# Substitutions in a nanobody against a cupin domain protein

The target is a cupin domain protein from unclassified Phycisphaerae.

Target sequence: MPAVLFDPSAAAIANLAELISTVPGGIVSKVLFKSGGVQQTLFALDAGQSIREHRVPYAAIVQVIDGSLNFRVGQRVYEMKTHDWLLMPADAPHALDAPGPARFLLTLMGAG

Starting nanobody, numbered sequentially along the chain: DVQLVESGGGSVQAGGSLRLSCAASGKTLDDYTAGWFRQAPGKEREGVAAGPGRGPNRYYADSVKGRFTVSLDNAENTVYLQMNSLKPEDTALYYCAATRGGILSFILPELIDYWGQGTQVTVSS

A model of the two together, with the target as the first chain:
Amino acid sequence: MPAVLFDPSAAAIANLAELISTVPGGIVSKVLFKSGGVQQTLFALDAGQSIREHRVPYAAIVQVIDGSLNFRVGQRVYEMKTHDWLLMPADAPHALDAPGPARFLLTLMGAG
Amino acid sequence: DVQLVESGGGSVQAGGSLRLSCAASGKTLDDYTAGWFRQAPGKEREGVAAGPGRGPNRYYADSVKGRFTVSLDNAENTVYLQMNSLKPEDTALYYCAATRGGILSFILPELIDYWGQGTQVTVSS
Repeated sequence: MPAVLFDPSAAAIANLAELISTVPGGIVSKVLFKSGGVQQTLFALDAGQSIREHRVPYAAIVQVIDGSLNFRVGQRVYEMKTHDWLLMPADAPHALDAPGPARFLLTLMGAG
Repeated sequence: DVQLVESGGGSVQAGGSLRLSCAASGKTLDDYTAGWFRQAPGKEREGVAAGPGRGPNRYYADSVKGRFTVSLDNAENTVYLQMNSLKPEDTALYYCAATRGGILSFILPELIDYWGQGTQVTVSS
């Protein structure tokens, strides 16, 4: 399979919670599509996983599919739960951790 | 600057295993996130697996989870990719990569600071 799951030239439907699952002690990703400067990627984090502070040069949206995330943007920590939506400006420093298993959709704007 | 040199590529039958190595020089990987991308013919380069030089977090693309294992050896300044249960779909040029960014840089090749030359993996059916 190619790195990108969906081609924007055709209609598609999927249940995001059925497309990705965790691995013990790890973080898994699956790119859904990349087109028109938009990239959407699913992430699945096992309990206790974290992503160290970093920056990306794109505005980003995080949408929690299930579980909970502690998401830090700048100095503010957001306790995100299922269906929560978070907008992050380009170049904002951010970090996150998953106390329990969690899955989220990341949308990057300007990535292409 | 960091220089990355891959080795361990080759040809194997489906179901087989290979181990890729990437020796880093110039700077220690301790402060970097290091890992692997791959590019199949006619496809975009995709992140495969990565981990920080310090700490237990490991990232995997969904297509390789449970089959590939990334590890870093700080004493050898080397990142490895153990590839088990190989499939023809794993055929690609595999690139070592390193960044001062986090694991999320491994979904965006443009955010990678340093690249190796690539090593070919060919999996026959």

All structures and binding effects here are model predictions, not experimental findings.

## 1. I107E and E110D

The starting nanobody is the parent, meaning the best design so far. In its CDR3, I107 packs against target T41 and F43, while E110 hydrogen-bonds to target Y58. When I107E and E110D are introduced, the predicted complex is far weaker.

No reliable binding arrangement emerges. Burying a charge beside F43 could be costly, as could shortening the reach toward Y58. The parent stays.

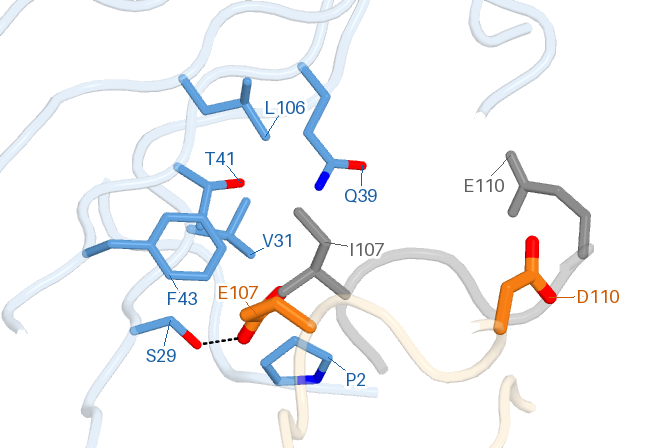
I107E and E110D near target T41 and F43, with old side chains gray, new ones orange and target residues blue. Here and below, any dashes link polar atoms that lie close in one sampled model; only those that persist from model to model count as bonds in the text.

## 2. P56S and R58K

In CDR2, P56 grazes target G25, and R58 pairs backbone to backbone with target I27. The P56S/R58K candidate is predicted to bind better and becomes the parent.

K58 keeps the backbone bond, and S56 makes no lasting target contact. These contacts do not explain the gain, and neither substitution can be credited alone.

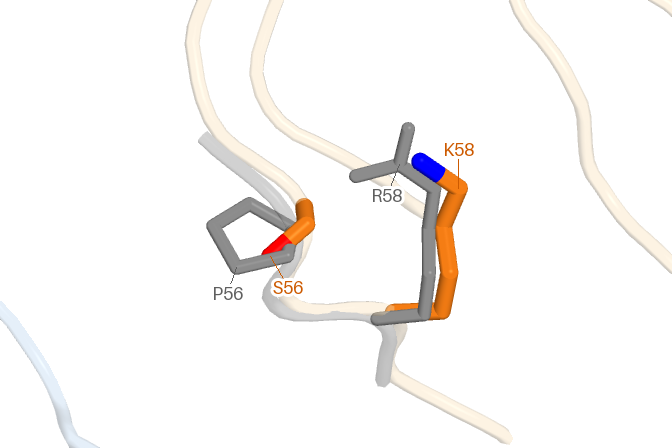
R58K and P56S, with no target residue close enough to be drawn.

## 3. L104F

L104 in CDR3 rests against target F43, H54 and V56. The modelled L104F complex is tighter than the parent's, so the substitution is carried forward.

The phenylalanine keeps F43 and H54, leaves V56, and reaches target I51 and L106. An aromatic ring probably fills this largely hydrophobic pocket better than leucine.

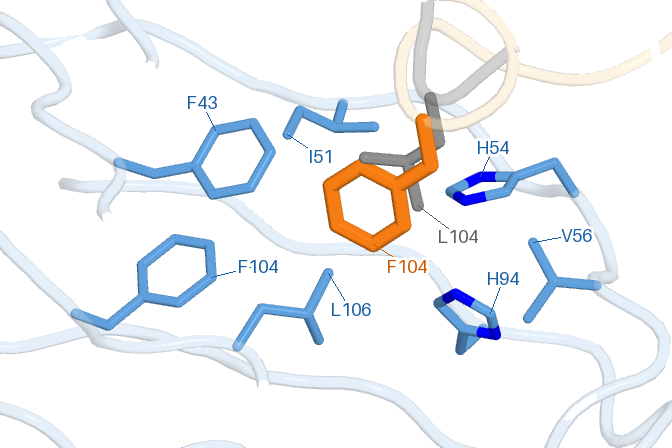
L104F among target F43, I51, H54, V56 and L106.

## 4. Y32Q and I107L

The backbone of Y32 in CDR1 hydrogen-bonds to target R52. I107 packs against target T41 and F43, and its backbone bonds to target Q39. With Y32Q and I107L, the computed complex is much weaker, and both are discarded.

Q32 only brushes R52, while L107 keeps the packing but loses the Q39 bond. Binder E46 and L111 also lose contact with target A3 and V56, respectively. Leucine's different branching may shift the loop, though Y32Q could contribute.

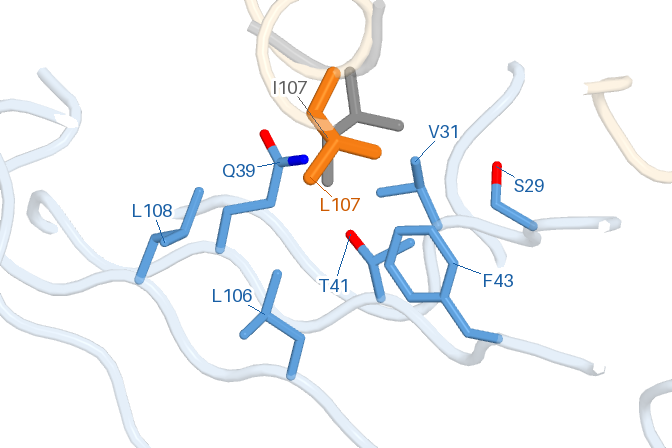
I107L beside target Q39, T41 and F43.

## 5. I107T and L111F

This candidate changes I107, which contacts target Q39, T41 and F43, and L111, which lies against target V56 and P57. I107T with L111F is predicted to bind far worse, leaving the parent in place.

The model finds no dependable pose. Threonine offers less hydrophobic surface and phenylalanine needs more room, so either could be responsible.

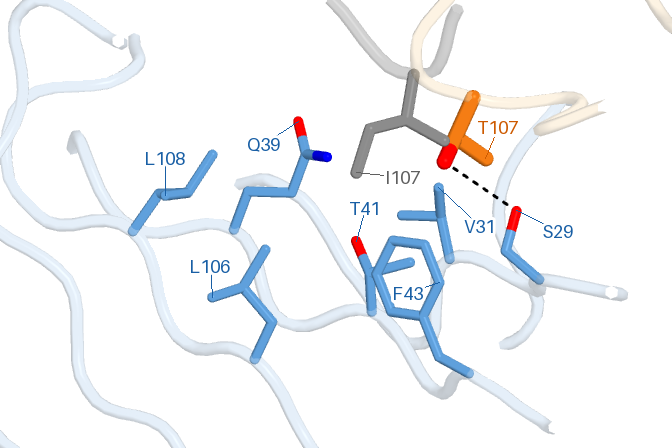
I107T beside target Q39, T41 and F43.

## 6. I103D

I103 in CDR3 packs against target I27 and I51. The I103D complex is expected to be much less tight than the parent's and is set aside.

D103 still touches I51 but loses I27. A carboxylate probably pays heavily for shedding water beside hydrocarbon side chains that cannot hydrogen-bond to it.

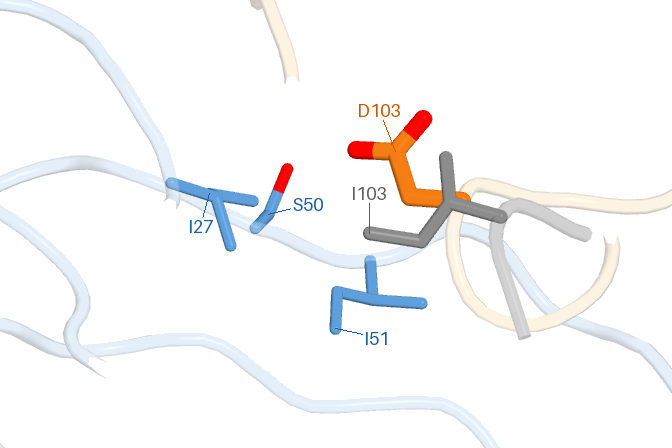
I103D near target I27, S50 and I51.

## 7. Y32W

Binder Y32 meets target R52 through a backbone hydrogen bond. When Y32W is introduced, predicted binding is essentially unchanged, and the parent stays.

W32 makes only glancing contact with R52. This suggests that the lost bond matters little and the larger ring adds little.

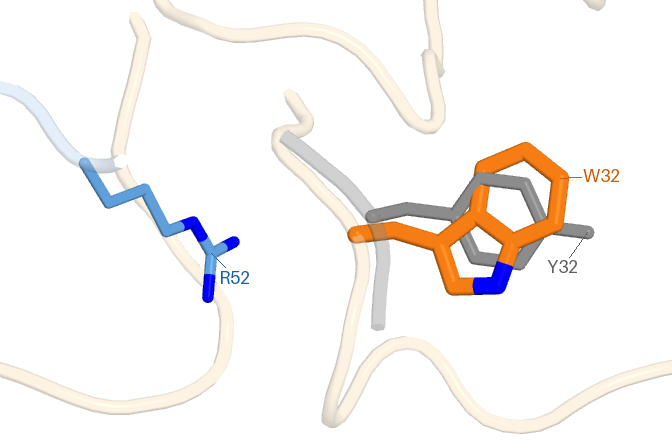
Y32W beside target R52.

## 8. Y32V and I103V

Y32 bonds to target R52, and I103 lies against target I27 and I51. The Y32V/I103V candidate binds worse in the model and is dropped.

V32 has no consistent target contact, V103 retains only I51, and binder E46 loses target A3. Valine may be too short to reach I27 from position 103, but losing the ring at 32 could also matter.

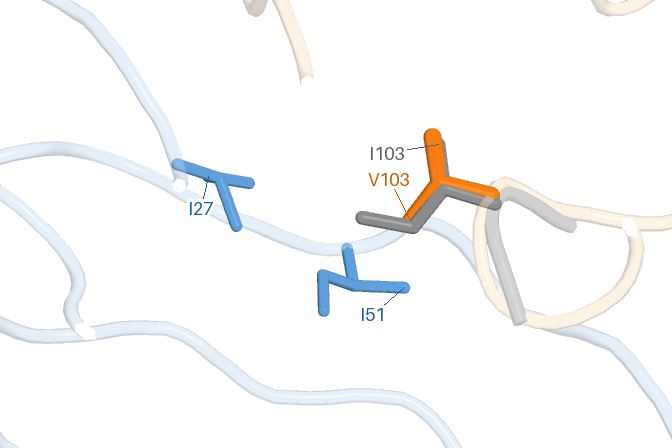
I103V near target I27 and I51.

## 9. I103R

Binder I103 offers a compact nonpolar surface to target I27 and I51. The predicted I103R complex is far less tight than the parent's, so isoleucine remains.

No convincing pose is found. With both aspartate and arginine faring badly, this patch appears to disfavor charge of either sign.

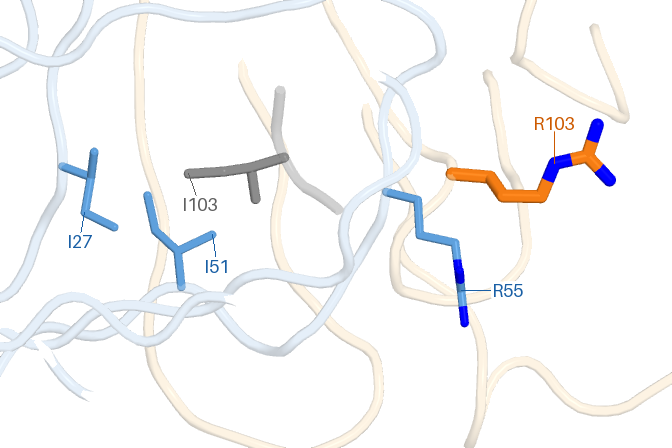
I103R laid onto the parent's pose, near target I27, I51 and R55.

## 10. Y59H

Y59 in CDR2 both packs against and hydrogen-bonds to target S29. With Y59H, the computed complex is about as tight as before, and the parent is kept.

H59 preserves both interactions and also touches target I27 and V28. Binder I107 gains target V31, while binder E44 loses its salt bridge to target K34. Either polar ring seems able to serve S29.

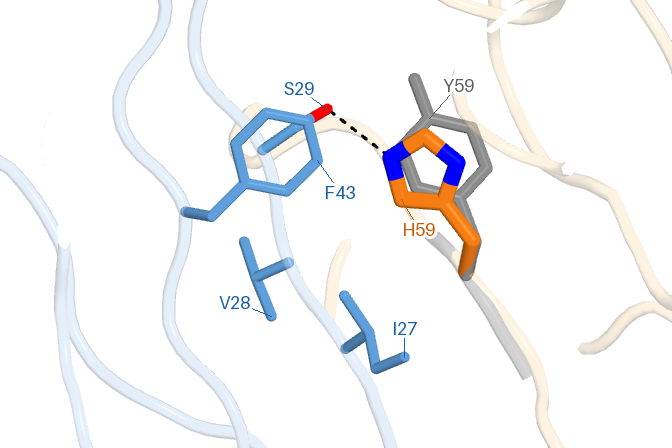
Y59H alongside target I27, V28 and S29.

## 11. I107R

I107R alone replaces the side chain on target T41 and F43, at a position whose backbone bonds to target Q39. This candidate is predicted to bind far worse and is not kept.

It yields no trustworthy pose. A long, charged side chain probably cannot settle on this patch. The earlier paired losses are also consistent with a preference for isoleucine's shape, though they do not isolate it.

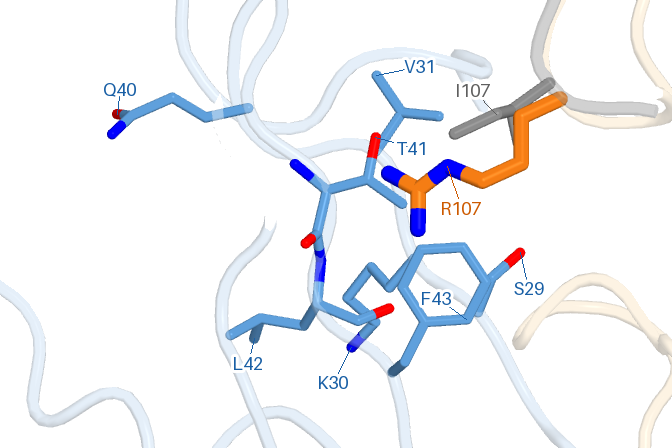
I107R laid onto the parent's pose, near target V31, T41 and F43.

## 12. N57T and F104W

N57 in CDR2 hydrogen-bonds to the backbone of target S50, while binder F104 contacts target F43, I51, H54 and L106. The modelled N57T/F104W complex is about as tight as the parent's, which stays.

T57 keeps the S50 bond and touches target I27. W104 loses I51 but adds target V56, F71, M88, H94 and the target's own F104. The wider contact brings no net gain, perhaps because accommodating the larger ring has a cost.

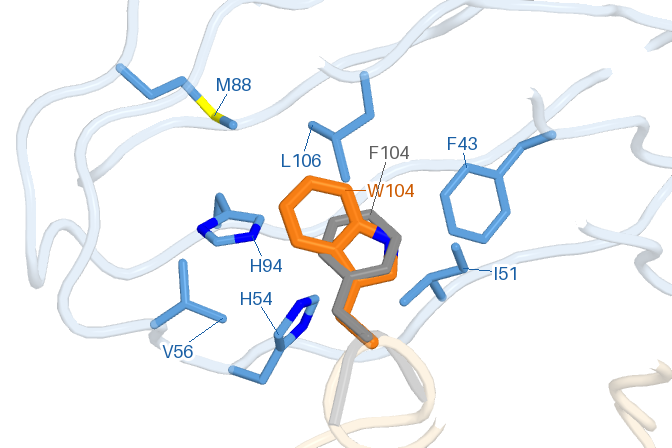
F104W among target F43, H54, V56, M88, H94 and L106.

## 13. N57S and G102S

N57 bonds to the backbone of target S50, and G102 in CDR3 scarcely meets target H54. When N57S and G102S are introduced, the predicted complex is tighter, and this candidate becomes the parent.

S57 keeps its bond, adds backbone pairing with S50, packs against target I27 and Q49, and hydrogen-bonds to Q49. Binder G55 now bonds to target S50 and R52, and S56 to the R52 backbone. Binder S102 packs against and hydrogen-bonds to H54. Binder T33 loses a bond to R52, and binder F104 loses target L106.

A small residue at 57 may let CDR2 approach more closely, while S102 supplies a polar partner for histidine. Their contributions cannot be separated.

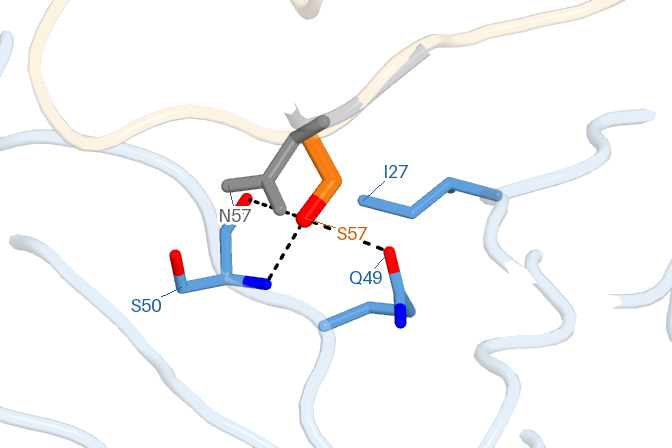
N57S beside target I27, Q49 and S50.

## 14. S57L

Binder S57 packs against target I27 and Q49 and hydrogen-bonds to Q49 and S50. The S57L candidate is expected to bind worse, so serine stays.

Leucine keeps the packing, but the hydrogen bonds from binder positions 55 through 57 disappear. New contacts from binder T33, Y59 and F104 to target R52, I27 and L96, respectively, do not compensate. Serine, threonine and asparagine all bond to S50, suggesting that the site prefers a compact polar residue.

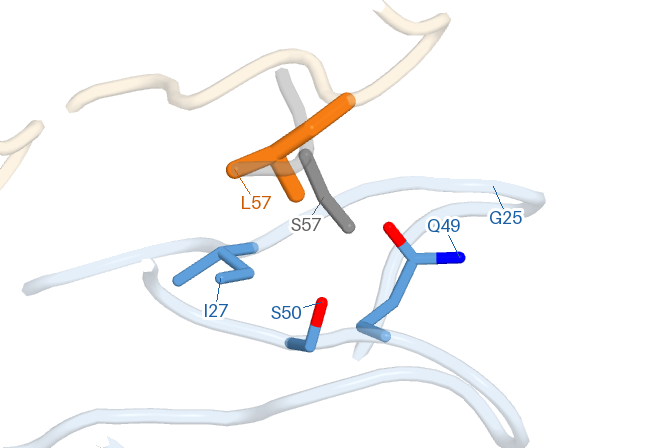
S57L near target G25, I27, Q49 and S50.

## 15. F104W

F104W now comes alone, in a parent whose phenylalanine contacts target F43, I51 and H54. The computed complex is about as tight as the parent's, and phenylalanine is retained.

W104 keeps those contacts and adds target F71, M88, H94 and L106, while the salt bridge from binder E44 to target K34 is lost. The pocket seems to accept tryptophan without rewarding its extra size.

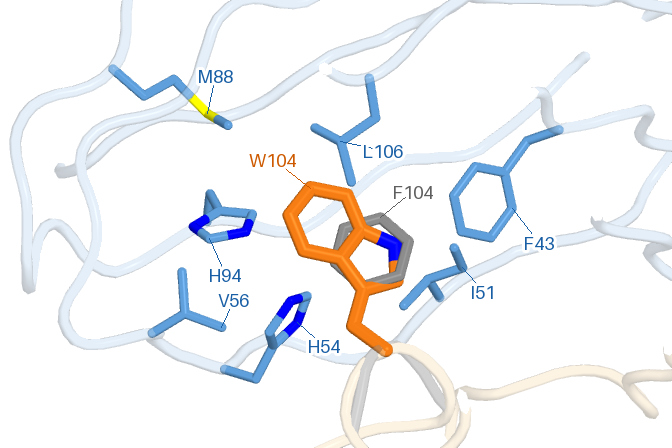
F104W among target F43, I51, H54, M88, H94 and L106.

## 16. T33Y

T33 in CDR1 makes only marginal contact with target R52. With T33Y, predicted binding is about the same, and the parent stands.

Y33 is similarly peripheral, although binder F104 picks up target V56 and L106. The added ring apparently finds little to grip.

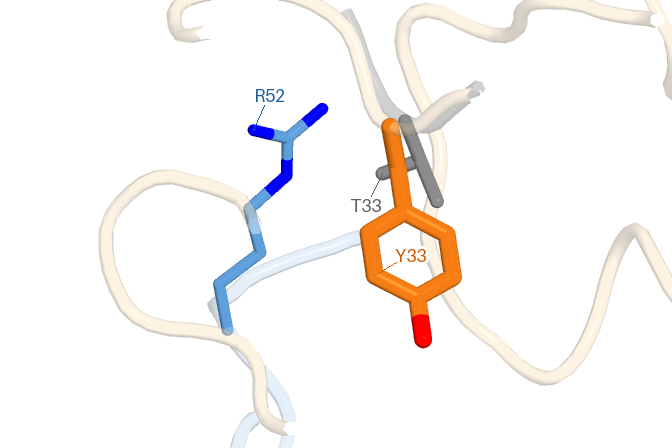
T33Y beside target R52.

## What the predictions favor

The best design is candidate 13, carrying P56S, N57S, R58K, G102S and L104F. It is predicted to bind far better than the starting nanobody, with a confidently modelled interface.

Final sequence: DVQLVESGGGSVQAGGSLRLSCAASGKTLDDYTAGWFRQAPGKEREGVAAGPGRGSSKYYADSVKGRFTVSLDNAENTVYLQMNSLKPEDTALYYCAATRGSIFSFILPELIDYWGQGTQVTVSS

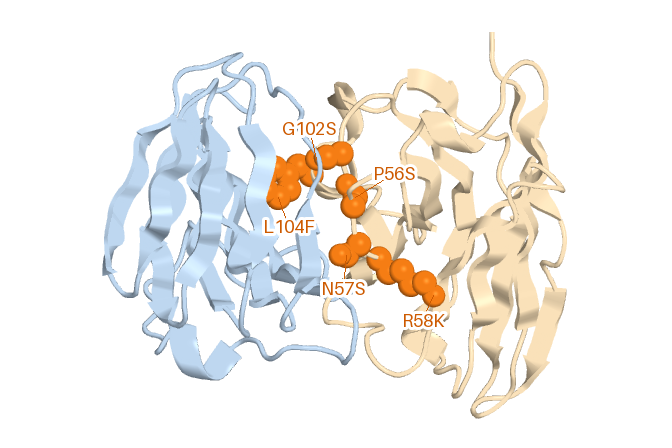
The final complex, with the target pale blue, the binder pale orange and side chains that differ from the start shown as orange spheres.

The predictions favor a hydrophobic CDR3 with well-matched shapes: I103 against target I27 and I51, I107 against target T41 and F43, and an aromatic residue at binder 104 beside target F43, I51 and H54. Phenylalanine is enough there. Binder S102 offers a hydrogen bond to H54, while binder L108, E110 and L111 cover target V56 through Y58.

In CDR2, the predictions favor a small polar residue at 57, with binder 55 through 57 bonding along target Q49, S50 and R52. Tyrosine or histidine at binder 59 suits target S29. Binder K58, Y60 and D62 pair with the backbone of target I27 and S29, and D62 forms a salt bridge to target K30, although these interactions are not tested in isolation.

Larger rings at binder 32, 33 and 104 bring no predicted gain. The changes to avoid are charge at 103 or 107 and a bulky nonpolar residue at 57. Even conservative replacements of the isoleucines at 103 and 107 deserve caution, since every candidate carrying one is predicted to bind worse.